The binder covered a surface of the 2Fe-2S iron-sulfur cluster binding domain-containing protein from Alphaproteobacteria that joined a glycine- and cysteine-rich segment to a helix bearing both acidic and hydrophobic side chains. No binding was measured: the structures were predictions, and every outcome was inferred from them.

Target sequence: MVRVIFVEPDGTERNVEAEVGHSLMEAALRHGIDAIRADCGGGCSCATCHVHVDPAWRNRLPSLGETEDLMLEFVEGRDEHSRLSCQIDVSAELDGLTVKLSEEQR

Starting antibody Fv: VH: QITLKESGPTLVKPTQTLTLTCTVSGFSLSNAMMHWIRQPPGKALEWLGVISRYGLTFYNAAFMSRLTITKDNSKNQVVLTMNNMDPVDTATYYCARTPEFGLYFEYWGQGTLVTVSS VL: DIQMTQSPSSLSASVGDRVTITCKASQDIKYYLAWYQQKPGKAPKLLIFDASNRYTGVPDRFSGSGYGTDFTFTISSLQPEDIATYFCQQTRNLPLTFGQGTKLEIK

Predicted structure:
Amino acid sequence: MVRVIFVEPDGTERNVEAEVGHSLMEAALRHGIDAIRADCGGGCSCATCHVHVDPAWRNRLPSLGETEDLMLEFVEGRDEHSRLSCQIDVSAELDGLTVKLSEEQR
Amino acid sequence: QITLKESGPTLVKPTQTLTLTCTVSGFSLSNAMMHWIRQPPGKALEWLGVISRYGLTFYNAAFMSRLTITKDNSKNQVVLTMNNMDPVDTATYYCARTPEFGLYFEYWGQGTLVTVSS
Amino acid sequence: DIQMTQSPSSLSASVGDRVTITCKASQDIKYYLAWYQQKPGKAPKLLIFDASNRYTGVPDRFSGSGYGTDFTFTISSLQPEDIATYFCQQTRNLPLTFGQGTKLEIK
Repeated sequence: MVRVIFVEPDGTERNVEAEVGHSLMEAALRHGIDAIRADCGGGCSCATCHVHVDPAWRNRLPSLGETEDLMLEFVEGRDEHSRLSCQIDVSAELDGLTVKLSEEQR
Repeated sequence: QITLKESGPTLVKPTQTLTLTCTVSGFSLSNAMMHWIRQPPGKALEWLGVISRYGLTFYNAAFMSRLTITKDNSKNQVVLTMNNMDPVDTATYYCARTPEFGLYFEYWGQGTLVTVSS
Repeated sequence: DIQMTQSPSSLSASVGDRVTITCKASQDIKYYLAWYQQKPGKAPKLLIFDASNRYTGVPDRFSGSGYGTDFTFTISSLQPEDIATYFCQQTRNLPLTFGQGTKLEIK
């Protein structure tokens, strides 16, 4: 288990214990993070898994792969810190990871 | 009604270039990810590549040196070009569309069999 | 690249039988798996996405389950129109890859 901090659009910080080997999105859904929509049932078939990685963590995550880059094209508000939480696997090295949630998920 | 249809030659000689066109209707290509997939007779499907709504392409590394995917949004066409064809490239070629967020294929063309022989 | 291996490569069953096909990924793909039906001379038809979700219009007798590397596709009561080849596909990473297929016949 590692700790991840989800910053909701209103600035509220949600500290989450995330299971290693599962996705960051799965951790958010298990803990009822409201900005992650339930519409896709945790399947990551929608834009609700879009997060902005805290700049302090940008270089500590795995590089953006082709699959994730392709999927991010459908995301409104994409910037240089954008990632899809469904594509980030929780590892022990991510303990303390901070991500910001977006209100616009389509 | 969404439709995809592949068209082009059905017989190609070794070393020639194959060009196939996927003509779509019922949706806008400017909002879609389009893929090419082939199926050699009696074998598994092979993913060839994708063109994104903005025209970015990603190719299967096994075909990358011979493969080009382009599109023309105004003509509703996606084009596959494959150079230096060989008899092992004999297959049914499909164009297909994935949903906005997902890499499973909800819509397929009927497919076109391309035979590569002397 | 992620390899997908299906089992069995073919099977025969009677109308009304429960049919089970398995698919194994060479690495963890979580729930990123789809199942297709392909009839001779036709394009594949999507049945299941995200391991267990039936696509629109797909009869209830078709179901899927699994997480990680091992996945199962089930037809609860085989019908005559279910004669086809069935494929899995991992939907997690490019390049997208498919199982070799299972040919289903009625005895």

Binder residues carry H: or L: for the heavy or light chain, and target residues have no prefix. Numbering is sequential along each chain rather than by an antibody scheme. Each replacement was made in the running best and compared with it.

In round 1, H:L103→M was strongly favored by the calculation. The leucine in CDR-H3 had only grazed T67 and L70 on the target helix, whereas methionine settled against both. Its longer, unbranched side chain probably reached this surface more easily. Elsewhere, the backbones of H:R53 and H:Y54 gained hydrogen bonds to E73 and L:Y32 gained one to Q87, while H:V50 left L70 and L:L94 lost its backbone bond to T67. The methionine was carried forward.

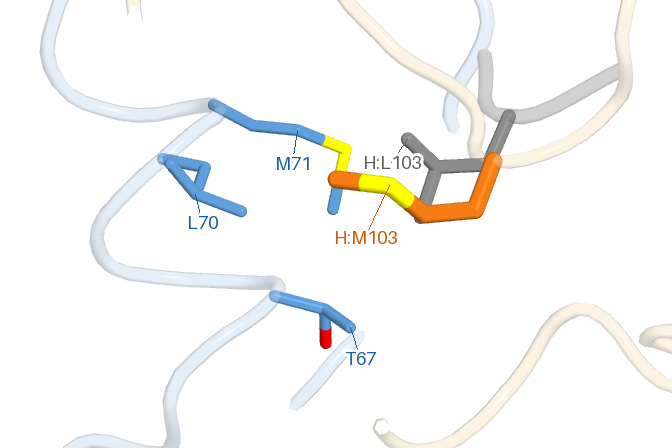
H:L103→M beside T67, L70 and M71, with the old side chain gray, the new one orange and target residues blue. These views use one predicted model apiece and draw its polar contacts as dashes; some don't hold up in repeat predictions, and the text doesn't count them.

Round 2 tried H:F101→W, and predicted affinity fell. This CDR-H3 phenylalanine had bridged the cysteine-rich segment, at C44, S45, C46 and A47, and the hydrophobic group of M71, F74 and V75. Tryptophan lost C44, S45 and V75, and L:Y67 stopped resting against E26. The larger ring thus covered less of the site, suggesting a poor match in shape. Phenylalanine stayed.

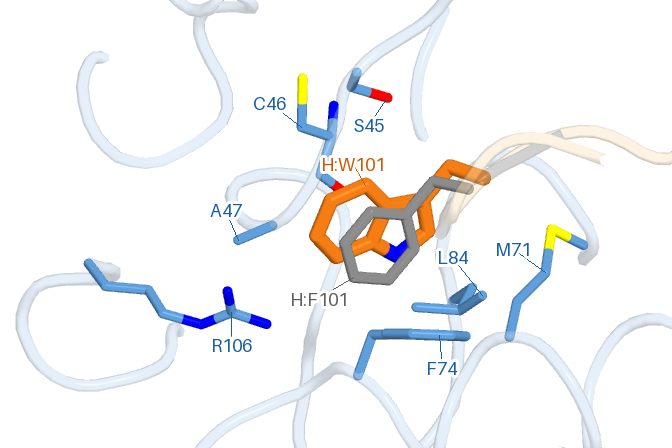
H:F101→W among S45, C46, A47, M71 and F74.

H:L56→R, in round 3, was predicted to be advantageous. Leucine in CDR-H2 had offered little to nearby D69 and E73. Arginine formed salt bridges with both and a hydrogen bond to the D69 backbone. It also approached the positively charged R78, but pairing with the acids apparently outweighed that repulsion. This variant became the running best.

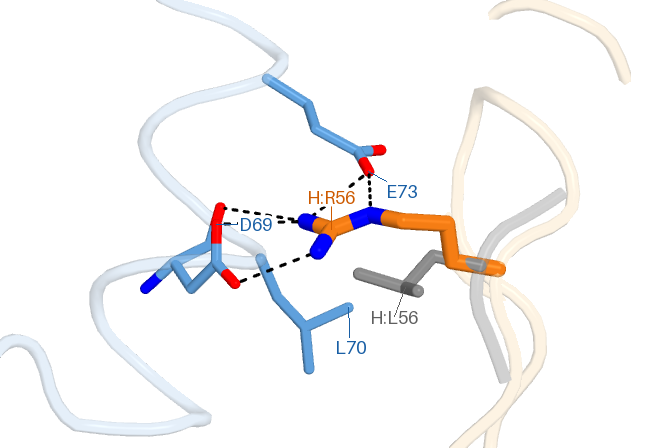
H:L56→R with D69, L70 and E73.

Round 4 introduced L:N53→L and left predicted affinity about level. The CDR-L2 asparagine had brushed G41, and leucine merely brushed C40. A hydrophobic side chain generally helps when it becomes buried, and this one seemed too peripheral. It was not kept.

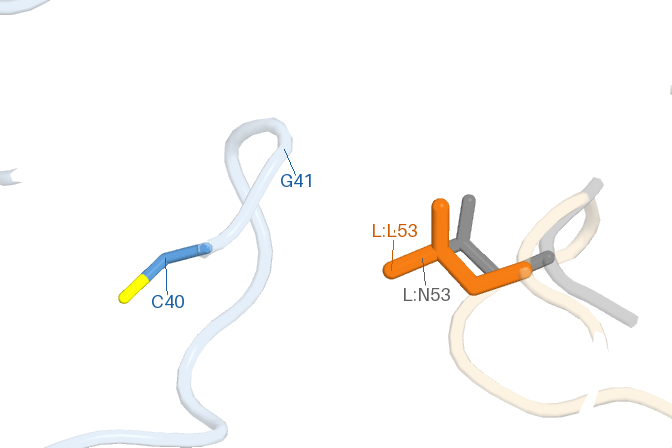
L:N53→L near C40 and G41.

In round 5, H:Y54→L was predicted to be tolerated. Either residue at this CDR-H2 position lay against E73 and bonded to it through the binder's backbone, an interaction that needs no aromatic ring. H:R53 gained packing against E73, while L:Y31 lost contact with G43. The running best was unchanged.

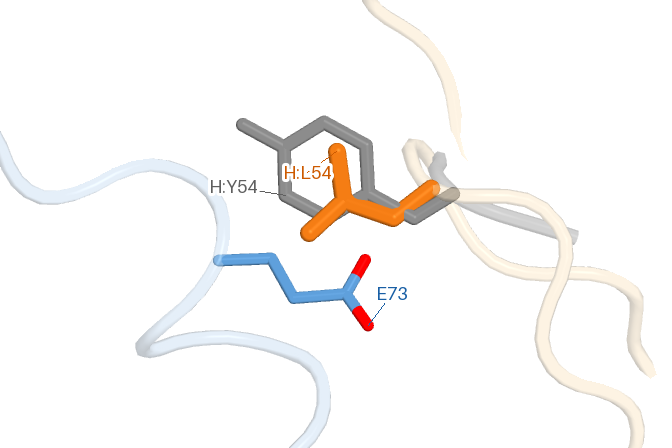
H:Y54→L next to E73.

The calculation disfavored H:S52→T in round 6. Threonine preserved the CDR-H2 serine's hydrogen bond to E73 and added packing there, as did H:R53, while H:V50 regained L70. However, the backbone of H:R53 lost its hydrogen bond to E73. The extra methyl group may have crowded the loop out of a good bonding geometry, at a cost the added contact did not repay. Serine was retained.

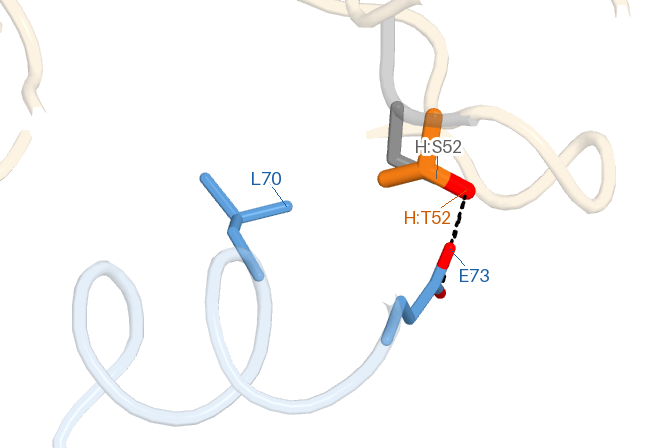
H:S52→T beside L70 and E73.

With L:Y32→E in round 7, predicted affinity rose. The CDR-L1 tyrosine had hydrogen-bonded to Q87 and the backbone of C86. Glutamate kept only the Q87 bond, but L:K30 gained one to the G21 backbone and L:D50 gained one to S45. A smaller, flexible acceptor may have let the neighboring light-chain residues sit better against the target. Glutamate joined H:M103 and H:R56 in the running best.

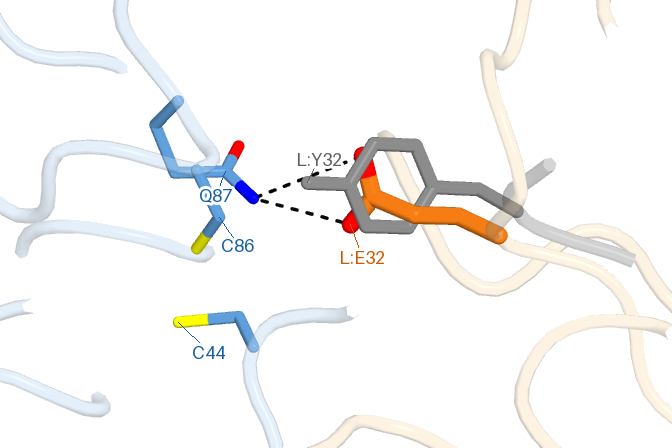
L:Y32→E with C44, C86 and Q87.

Round 8, L:F49→Y, was neutral in the calculation. Both rings at this framework position only skimmed S45, and the added hydroxyl found no hydrogen-bond partner on the target. Phenylalanine remained.

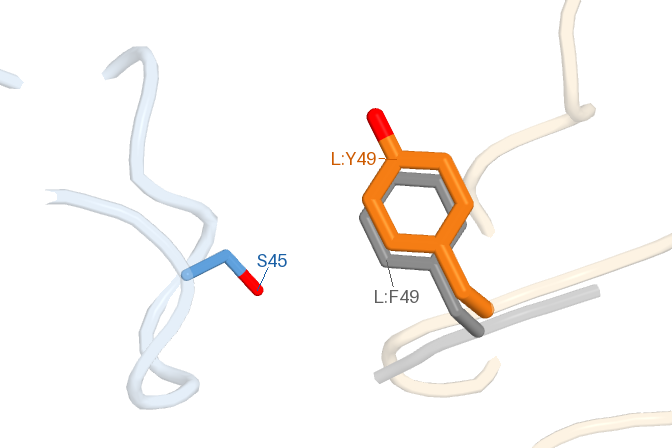
L:F49→Y near S45.

L:Y31→A was predicted to be tolerated in round 9. Tyrosine in CDR-L1 had rested on E26 and G42, whereas alanine scarcely reached G42. L:D50 picked up contact with G43, which may have compensated, or the ring may have contributed little despite its place in the interface. Alanine was not adopted.

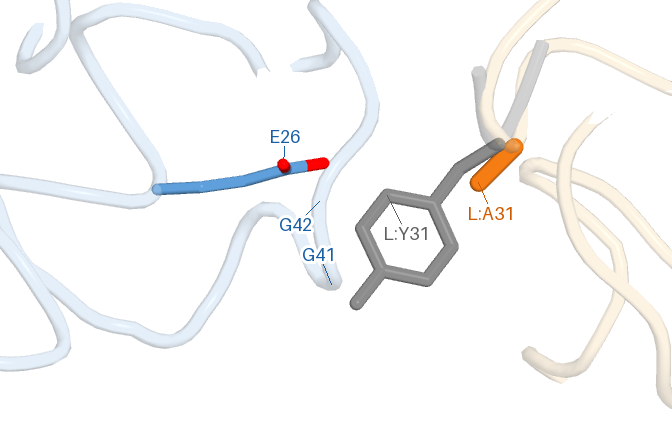
L:Y31→A beside E26, G41 and G42.

In round 10, H:N31→Q made no appreciable difference to predicted affinity. Lengthening this CDR-H1 amide by a methylene group left its contact with F74 as marginal as before, and asparagine stayed.

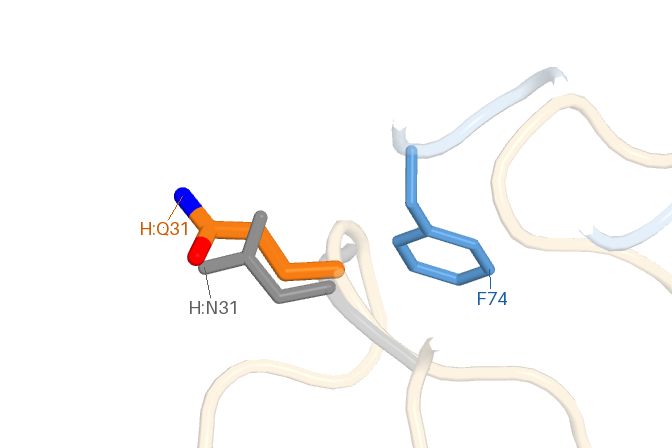
H:N31→Q near F74.

The calculation was indifferent to H:Y104→R in round 11. Tyrosine and arginine each made only glancing contact with S45. Although it belonged to CDR-H3, this side chain seemed too little engaged for a change of charge to matter. The replacement was set aside.

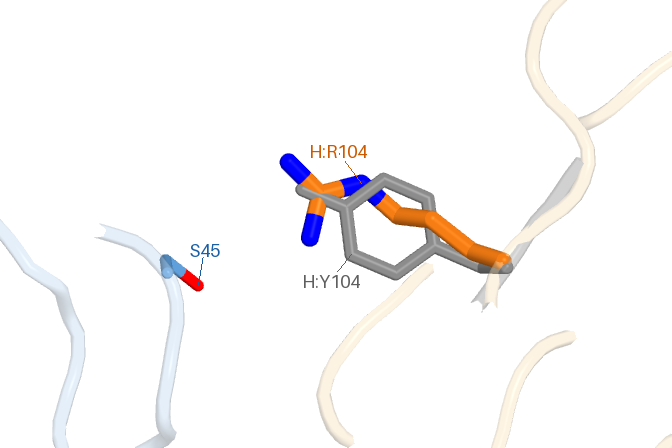
H:Y104→R near S45.

Round 12 brought L:Y31→P, which was predicted to be tolerated. Proline kept the tyrosine's contact with G42 and gave up the one with E26. Together with the alanine result, this suggested that the ring's contact with E26 was dispensable. The running best kept its tyrosine.

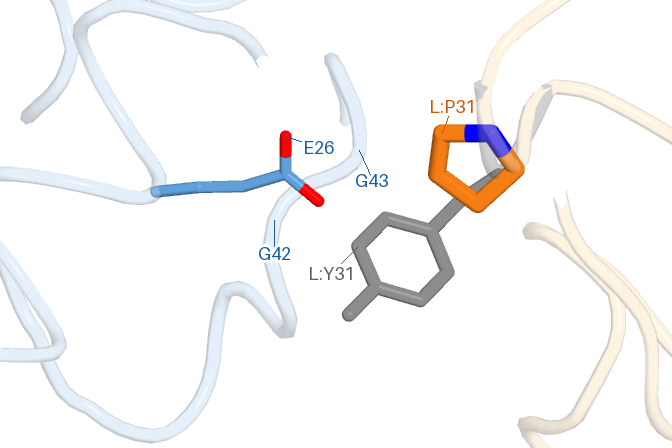
L:Y31→P with E26, G42 and G43.

H:S52→E, in round 13, was predicted to be damaging. Glutamate reached L70, but it exchanged the serine's hydrogen bond to E73 for a negative charge beside that acid. The bond from the H:R53 backbone to E73 disappeared, as did that from H:R56 to the D69 backbone. Repulsion probably contributed, yet uncharged threonine had also disrupted the H:R53 bond, so limited room was a plausible cause common to both. Serine again stayed.

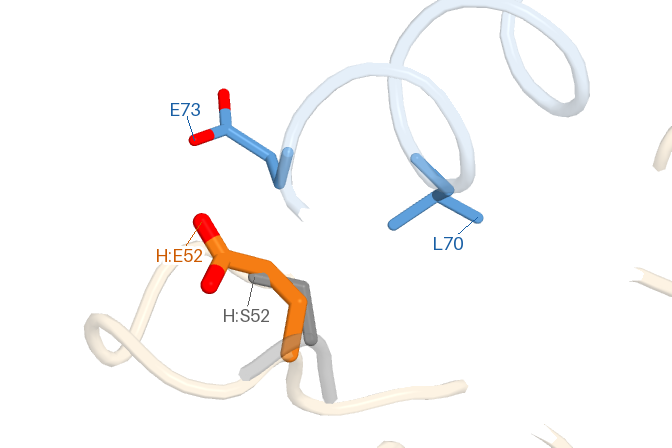
H:S52→E beside L70 and E73.

Predicted affinity held steady with H:M33→V in round 14. Methionine in CDR-H1 had spanned L70 and F74, while the shorter valine reached only F74. The loss may have mattered little because H:F58 also covered L70. Valine was not carried forward.

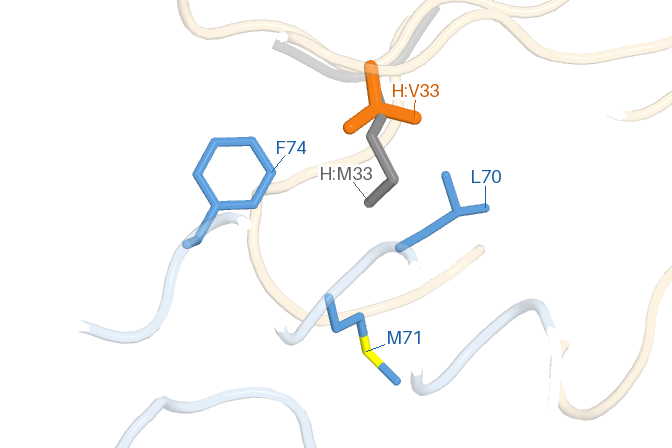
H:M33→V with L70, M71 and F74.

In round 15, L:N53→T was neither favored nor disfavored by the calculation. Asparagine and threonine both lacked a persistent target contact, consistent with the peripheral role inferred from leucine at this position. Asparagine remained.

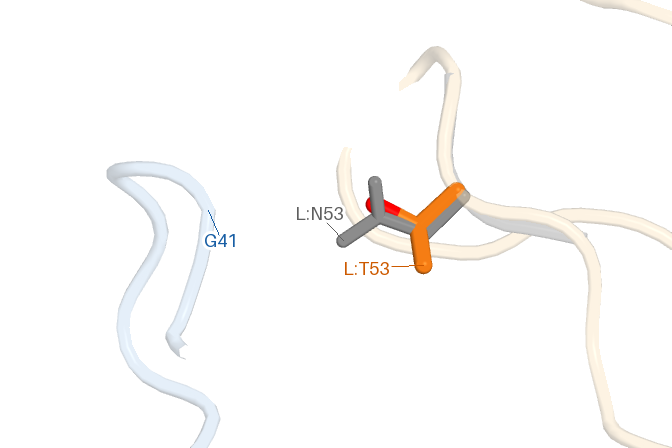
L:N53→T near G41.

Round 16 tested L:N93→S, with essentially no change in predicted affinity. The amide and the smaller hydroxyl side chain each just reached T67 from CDR-L3, so there was apparently little to lose or gain. The running best stood.

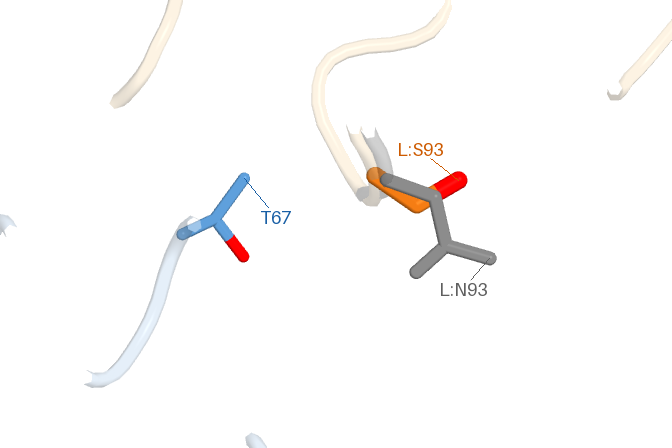
L:N93→S near T67.

H:Y54→F was predicted to be tolerated in round 17. Phenylalanine lay against E73 as tyrosine had, and its backbone also made a hydrogen bond to that residue. Since leucine had served equally well, neither the hydroxyl nor the ring appeared necessary. Tyrosine was left in place.

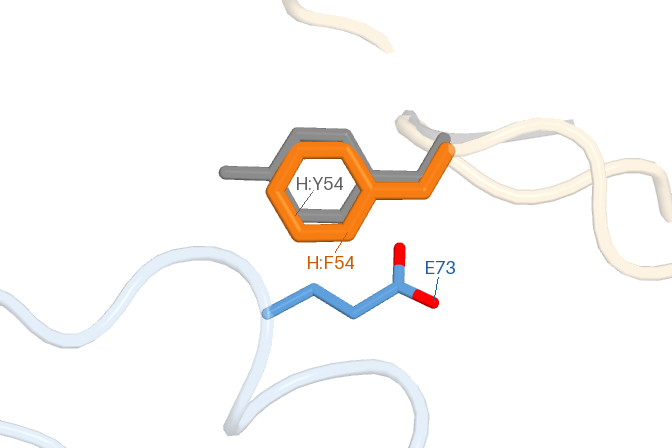
H:Y54→F next to E73.

In round 18, L:L94→Y made predicted affinity fall sharply. The CDR-L3 leucine had fitted against E66 and T67. Tyrosine lay against T67 and L70 instead, with its backbone bonded to T67. Across the interface, H:F58 lost L70, the H:R53 backbone lost its bond to E73, and H:R56 lost its bond to the D69 backbone. New contact between H:R56 and L70, and hydrogen bonds from L:R92 to the C86 backbone and L:N93 to T67, did not make up the difference. The bulky ring probably disturbed the heavy chain's hold on the helix. Leucine was retained.

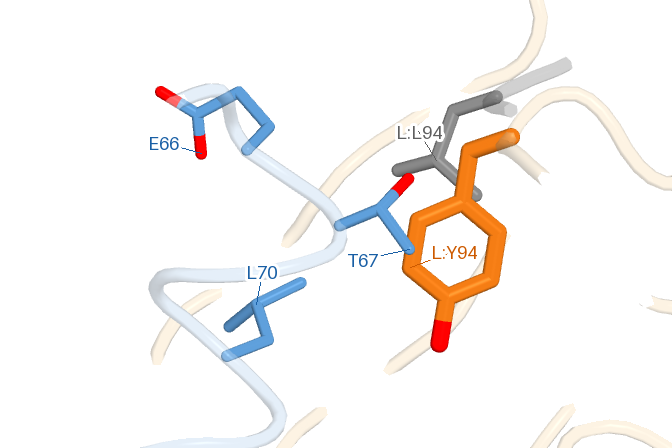
L:L94→Y among E66, T67 and L70.

The best design overall was the round 7 variant, H:L103→M/H:L56→R/L:Y32→E. The calculation strongly favored it over the start, although its interface was predicted with only moderate confidence.

Final sequence: VH: QITLKESGPTLVKPTQTLTLTCTVSGFSLSNAMMHWIRQPPGKALEWLGVISRYGRTFYNAAFMSRLTITKDNSKNQVVLTMNNMDPVDTATYYCARTPEFGMYFEYWGQGTLVTVSS VL: DIQMTQSPSSLSASVGDRVTITCKASQDIKYELAWYQQKPGKAPKLLIFDASNRYTGVPDRFSGSGYGTDFTFTISSLQPEDIATYFCQQTRNLPLTFGQGTKLEIK

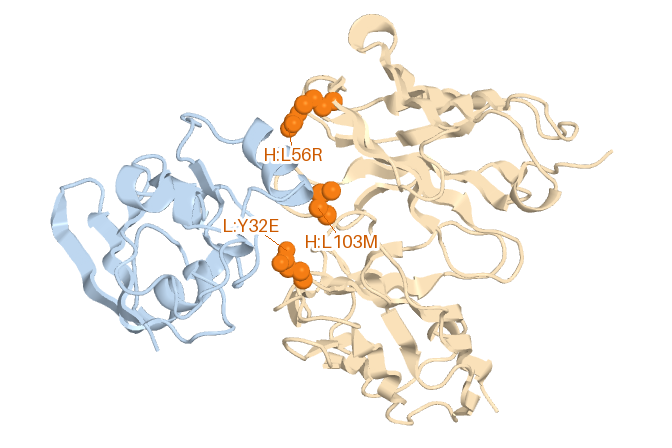
The final complex, with the target pale blue, the binder pale orange and the side chains that differ from the start as orange spheres.

Taken together, the predictions favored closely fitted hydrophobic side chains along the target helix: flexible methionine at H:103 against T67, leucine at L:94 against E66 and T67, and phenylalanine at H:101 between the helix and the cysteine-rich segment. The helix's acids were best met by arginine at H:56, pairing with D69 and E73, and a small serine at H:52, bonding to E73. Near Q87, glutamate was preferred to tyrosine at L:32. The replacements tried at H:31, H:33, H:54, H:104, L:31, L:49, L:53 and L:93 made little predicted difference. The changes to avoid, according to the calculation, were larger aromatic side chains at H:101 and especially L:94, and added bulk or negative charge at H:52.